The target was a bacterial VOC family protein.

Target sequence: MLDHTGIGVADVARSAAFYDAALGALGLRRVMQLPEDLGTDGIGYGRDHPIFWIDRFHPHSVKQHTAFAARSRAEVDAFHAAAMAAGGTDNGAPGLRSPATGYPQGYYAAFVLDPDGNNMEAVFRG

Starting minibinder sequence: SRMRIRELRRELRRIAAKLGLSKLAERSIKFVAKEAGGNDATEIATLEYLIEKVQFDLDEANN

Structure prediction before any mutation:
Amino acid sequence: MLDHTGIGVADVARSAAFYDAALGALGLRRVMQLPEDLGTDGIGYGRDHPIFWIDRFHPHSVKQHTAFAARSRAEVDAFHAAAMAAGGTDNGAPGLRSPATGYPQGYYAAFVLDPDGNNMEAVFRG
Amino acid sequence: SRMRIRELRRELRRIAAKLGLSKLAERSIKFVAKEAGGNDATEIATLEYLIEKVQFDLDEANN
């Protein structure tokens, strides 16, 4: 099972504004923020420990895909709305995905591009 | 656990010393302990993250 992951971003402050909003809608917060003068400006998001990191240390990620498990359809809706309000680019409005296109039954998801073009998804499986 | 944190601090010091970064390692250990606020899982995860960063820098220096 995945314990944690992370991406490299072009501008940590810009991406943090996006991820604060998007992941905040899913109940995640900055549980660690490292200052640049410690050799990295990484931010770790999580509930009890960092599970998703952004930094400038890792290679710049574009078109990377991460899906976060939401706890309800309302959280998926809130993720999309908050990410859009924070400057994300729409990549799939909240809704049921079709089994005709290969999704399992009851797959409710939303997709937003982050500032670097990574495809960020929230999904609730009902 | 506190044992795992001691192990990770020791490892961070060890690899940072190879780059002449012992002072930075001590500042990082102090900062992370304070910022984690007694949450061992956060401190462990952050020390592991820092070890990866310093190991990456060491690998680049040896390249």
């Amino acid at each position: 099972m995945l314990d944690h992951t992370g991406i490299g971003v072009a501008d940590v402050a810009r991406s943090a504004a996006f991820y604060d909003a998007a992941l905040g809608a899913l109940g995640l917060r900055r549980v660690m923020q490292l200052p640049e003068d410690l050799g990295t400006d990484g931010i770790g998001y999580g509930r009890d420990h960092p599970i998703f990191w952004i930094d400038r240390f890792h290679p710049h990620s574009v078109k990377q895909h991460t899906a976060f498990a939401a706890r309800s359809r309302a959280e998926v809706d809130a993720f999309h709305a908050a990410a859009m309000a924070a400057g994300g680019t729409d990549n799939g409005a909240p809704g049921l995905r079709s089994p005709a296109t290969g999704y399992p039954q009851g797959y409710y998801a939303a997709f937003v591009l982050d500032p670097d073009g990574n495809n960020m998804e929230a999904v609730f499986r009902g | 656990s506190r044992m795992r944190i001691r192990e990770l601090r020791r490892e961070l010091r060890r690899i940072a010393a190879k780059l002449g970064l012992s002072k930075l390692a001590e500042r990082s250990i102090k900062f992370v302990a304070k910022e984690a606020g007694g949450n061992d899982a956060t401190e462990i995860a952050t020390l592991e993250y820092l070890i990866e960063k310093v190991q990456f820098d060491l690998d680049e220096a040896n390249n």

Every structure and every effect on binding described here came from computational prediction, with no laboratory test behind it.

V32M+K53N on the binder: predicted binding was down against the parent, meaning the best design so far, here the starting one. The model could no longer place the binder reliably. In the binder's third helix, K53 had hydrogen-bonded to the backbone of target G39 and lain against target T40 and F57. Asparagine may have been too short for that job, although V32, which had grazed target M32 and L34, changed too.

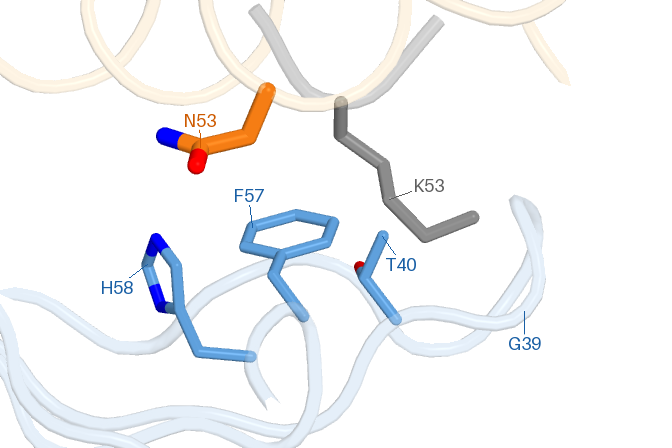
K53N beside target G39, T40 and F57, with the old side chain gray, the new one orange and target residues blue. In every panel, a dashed line is a polar contact in that particular model; only those that persist from model to model count as bonds in the text.

The binder bearing Y49I+L50F was predicted to underperform the parent, and its pose was uncertain. Y49, also in helix 3, had rested on target L34, W53 and D55 while hydrogen-bonding to T40 and D55. Isoleucine has neither ring nor hydroxyl, a likely cost, though the bulkier phenylalanine next door could have contributed.

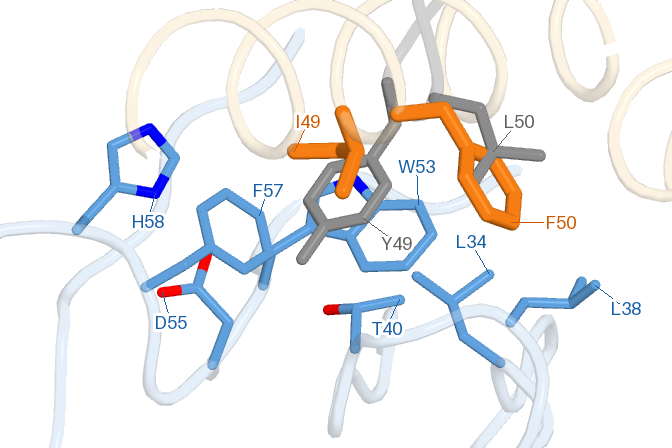
Y49I+L50F near target L34, T40, W53 and D55.

Per the model, binding after F31V+A41H moved downward from the parent, again without a dependable pose. F31, in helix 2, had covered a hydrophobic patch made of target L34, P35 and L38, which valine probably could not span. A41 had only brushed target H49, and its share of the loss was unclear.

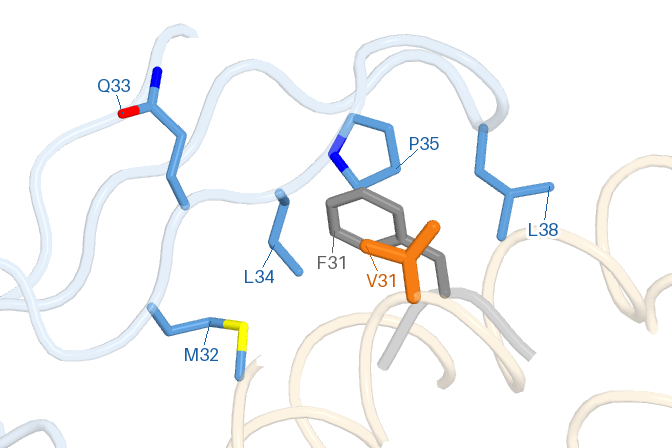
F31V near target L34, P35 and L38.

R27Y+A41L+L50Y+K53L on the binder: predicted binding was far below the parent's, with no clear placement. This mutant removed both K53, the partner of target G39, and R27, which had reached from helix 2 to the backbone of target D37. It also added bulk at two marginal contacts, so no single substitution could be blamed.

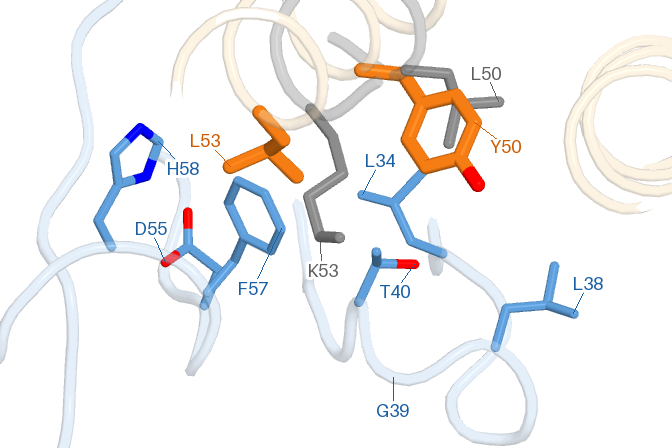
K53L+L50Y near target L34, G39, T40 and F57.

The binder bearing T42V+V54Y outperformed the parent in the prediction and took its place. T42, in helix 3, had hydrogen-bonded to the backbone of target D48 and leaned on P50. Valine gave up that bond and only skimmed the target from V31 and M32 to D48, H49 and P50. Y54 found no consistent partner, while binder R27 gained contact with target L38. The threonine's bond was evidently dispensable, but these contacts did not clearly explain the gain.

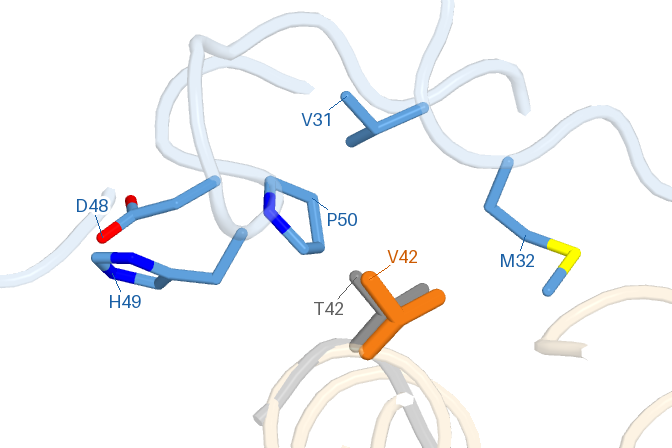
T42V near target V31, M32, D48, H49 and P50.

Modelled binding after R27L+Y49L moved sharply downward from the new parent, and the pose became unreliable. In that parent, R27 had formed a salt bridge with target D37 besides its backbone bond, and Y49 had bonded to target D55 amid L34, W53 and F57. Leucine could offer hydrophobic surface at both sites, but none of the polar interactions, which may have accounted for the drop.

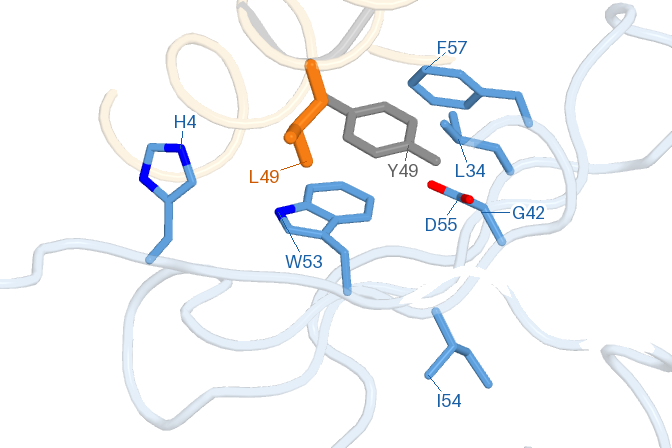
Y49L, laid onto the parent's pose, near target L34, W53, D55 and F57.

S22P+E35V on the binder: predicted binding was up on the parent, and both substitutions were carried forward. Position 22 stayed clear of the target. Further along helix 2, valine sat against target M32 as glutamate had, and a nonpolar side chain plausibly suited that methionine better, though the proline may also have helped. Binder A41 gained contact with target H49, and Y49 with target T40, while R27 lost its salt bridge and its contact with target L38.

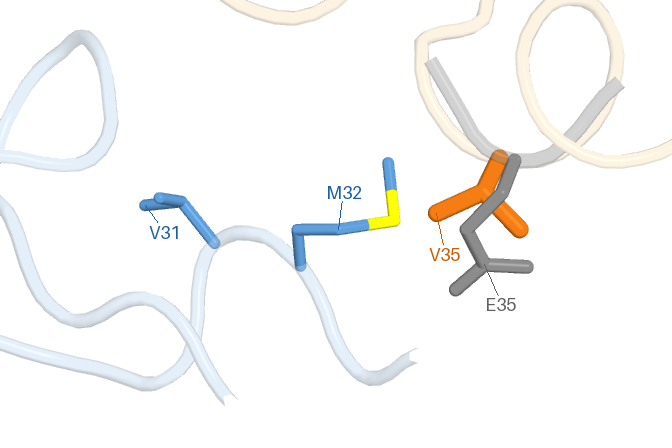
E35V near target V31 and M32.

The binder bearing R27Q was predicted to fall short of the parent. Here, one substitution stood alone. Arginine had hydrogen-bonded to the backbone of target D37, whereas glutamine merely grazed target L38. Being polar was apparently not enough: the site seemed to need arginine's reach, and perhaps its charge beside an acidic residue.

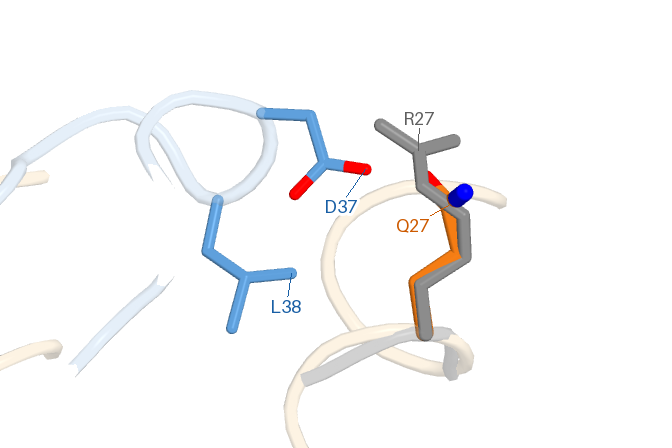
R27Q near target D37 and L38.

Per the model, binding after N39R+L50M slipped below the parent's. N39, in the binder loop before helix 3, had hydrogen-bonded to the backbone of target D48, and arginine found no lasting contact there. Methionine at 50 kept leucine's contact with target L34 and added L38, while binder A41 let go of target H49. The missing loop bond was a plausible cause, though it was not isolated.

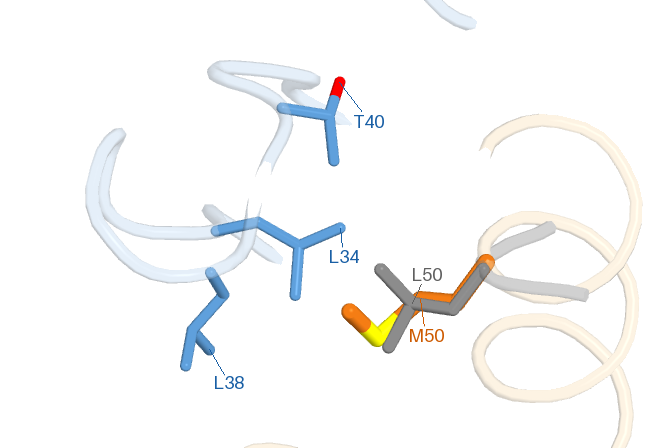
L50M near target L34, L38 and T40.

S28A+F56M on the binder: predicted binding was about level with the parent, which was retained. In helix 2, alanine settled against target L38, which serine had hardly reached. In helix 3, methionine took over phenylalanine's contact with target F57. Binder A41 lost touch with target H49, and E52 with target F57, so gains and losses may have cancelled.

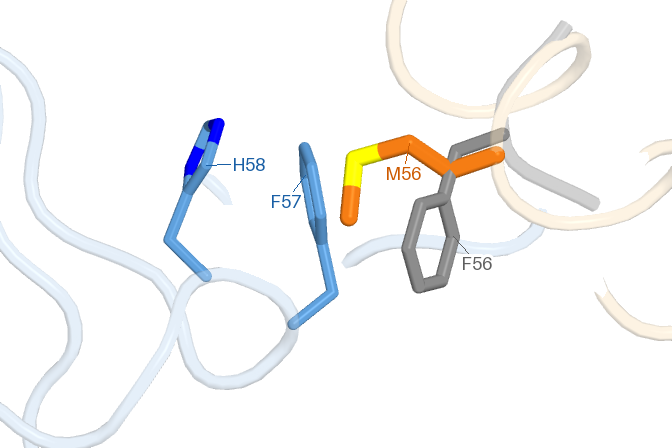
F56M near target F57 and H58.

The binder bearing V35I+Y49T+L50M+E52Q was predicted to do far worse than the parent, and had no trustworthy pose. Threonine has a hydroxyl, but is probably too short to stand in for Y49 across target L34, T40, W53, D55 and F57. The other substitutions altered contacts with target M32, L34 and H58, so the tyrosine remained only the leading suspect.

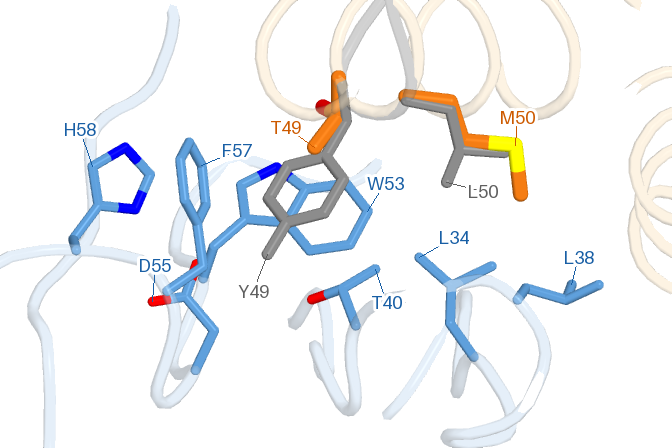
Y49T+L50M, laid onto the parent's pose, near target L34, T40, W53 and D55.

Computed binding after E52Y+F56N moved downward relative to the parent. Both new side chains in helix 3 still met target F57, and binder Y54 gained contact with target L38. However, the hydrogen bond from E52 to target H58 was gone, and polar asparagine was probably a poorer neighbor for the F57 ring. Either could have mattered.

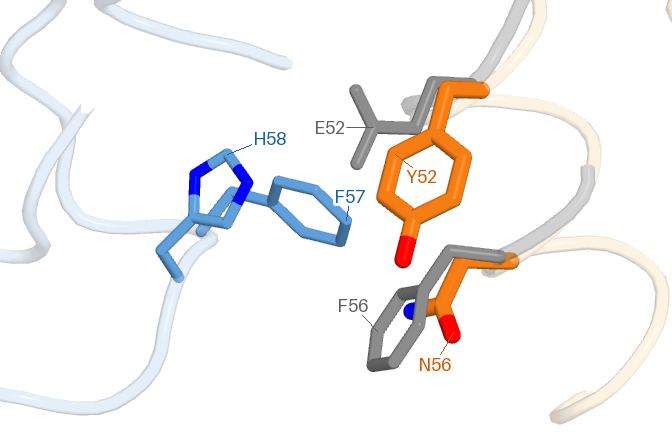
E52Y+F56N near target F57 and H58.

K23E+G37D+F56M+E60A on the binder: predicted binding was up, and this mutant became the parent. Only position 56 was in steady contact, with methionine again resting on target F57. Binder A41, Y49 and E52 actually lost packing against target H49, T40 and F57, respectively. The contacts did not explain the improvement, which may have come from changes in the binder's charge or fold.

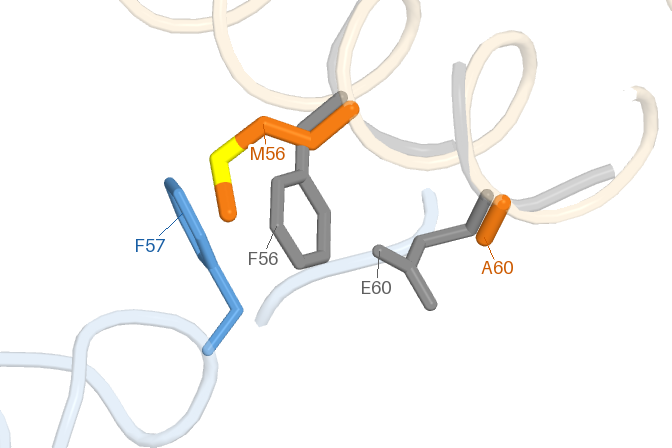
F56M+E60A near target F57.

The binder bearing F31H+K53L was predicted to trail the parent by a wide margin, and could not be placed with confidence. Histidine kept a ring at 31, but a smaller, more polar one for the patch of target L34, P35 and L38. Leucine at 53 could not donate lysine's hydrogen bond to target G39. Both losses were plausible causes, and could not be separated.

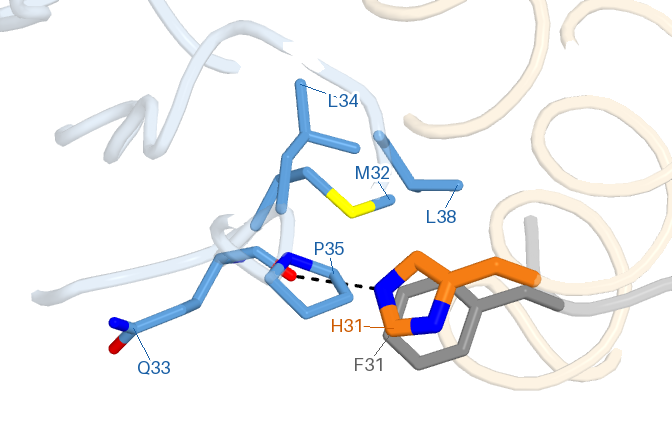
F31H near target L34, P35 and L38.

Per the model, binding after K18A moved upward from the parent, and the substitution was kept. Neither lysine nor alanine at this helix 1 position had a regular partner on the target. Alanine favors helices and may have steadied the binder, but the contacts offered no explanation.

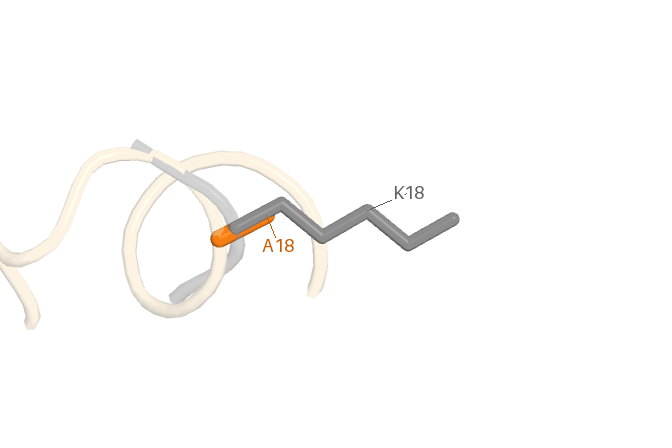
K18A, with no target residue close enough to be drawn.

M3N on the binder: predicted binding was essentially flat, so the parent stayed. This helix 1 position made no sustained contact with the target before or after, consistent with its small influence.

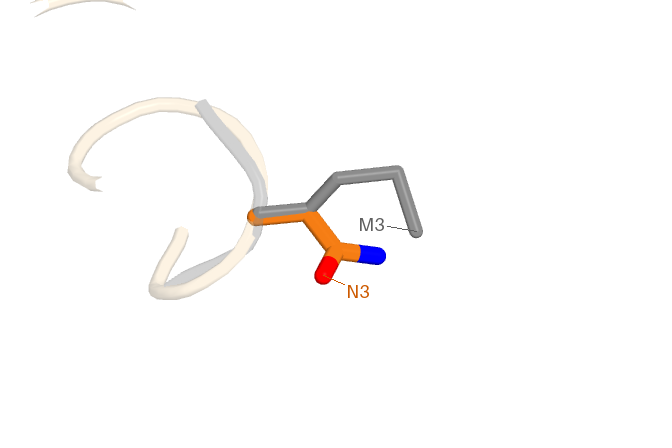
M3N, with no target residue close enough to be drawn.

The binder bearing M3N+S28A was predicted to outperform the parent, and both substitutions were adopted. N3 remained out of contact, while A28 turned serine's glancing touch on target L38 into real packing. Because M3N alone had been neutral on this same parent, the gain pointed to S28A, whose methyl group plausibly suited the leucine better. Still, S28A had brought no net gain alongside F56M earlier, so its benefit may have depended on context.

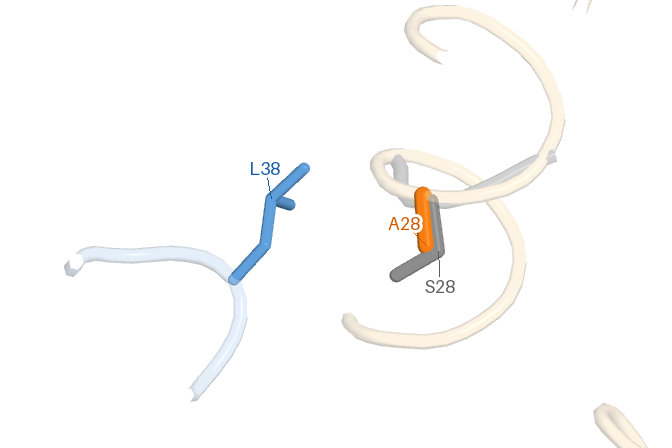
S28A beside target L38.

That mutant was the best design overall, with a confidently modelled interface and predicted binding far better than at the start. It carried M3N+K18A+S22P+K23E+S28A+E35V+G37D+T42V+V54Y+F56M+E60A.

Final sequence: SRNRIRELRRELRRIAAALGLPELAERAIKFVAKVADGNDAVEIATLEYLIEKYQMDLDAANN

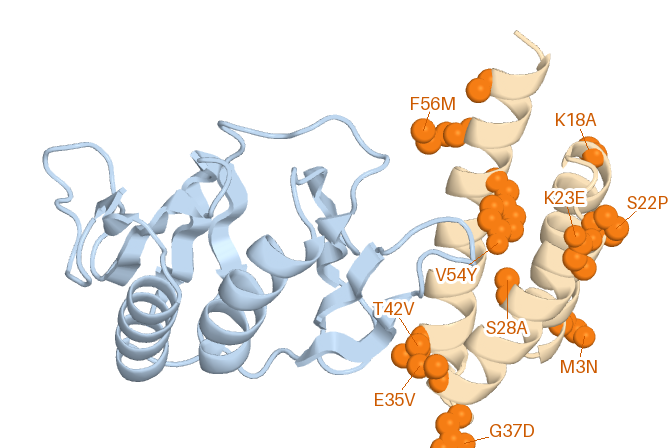
The whole final complex, with the target pale blue, the binder pale orange and side chains that differ from the start as orange spheres.

So what did this target want? The predictions favored hydrophobic cover from the binder's second and third helices: F31 over target L34, P35 and L38, L24 and a small A28 against L38, and V35 against M32. Binder A45 lay on target P50, T46 and L50 on L34, and M56 on F57, where phenylalanine had also served. Binder Y54 ended up both packing against and hydrogen-bonding to target L38. Binder Y49 supplied a ring against target L34, W53 and F57, together with a hydroxyl for D55.

Around that core, the predictions favored polar side chains of the right reach: binder R27, N39 and K53 for the backbones of target D37, D48 and G39, respectively, and E52 for target H58. They disfavored shortening R27 to glutamine and, less certainly, giving up the bonds made by N39 or E52. Above all, they argued against smaller or more polar side chains at 31, nonaromatic ones at 49 and shorter, uncharged ones at 53. Every mutant altered at those positions lost its reliable pose, although each carried other substitutions too.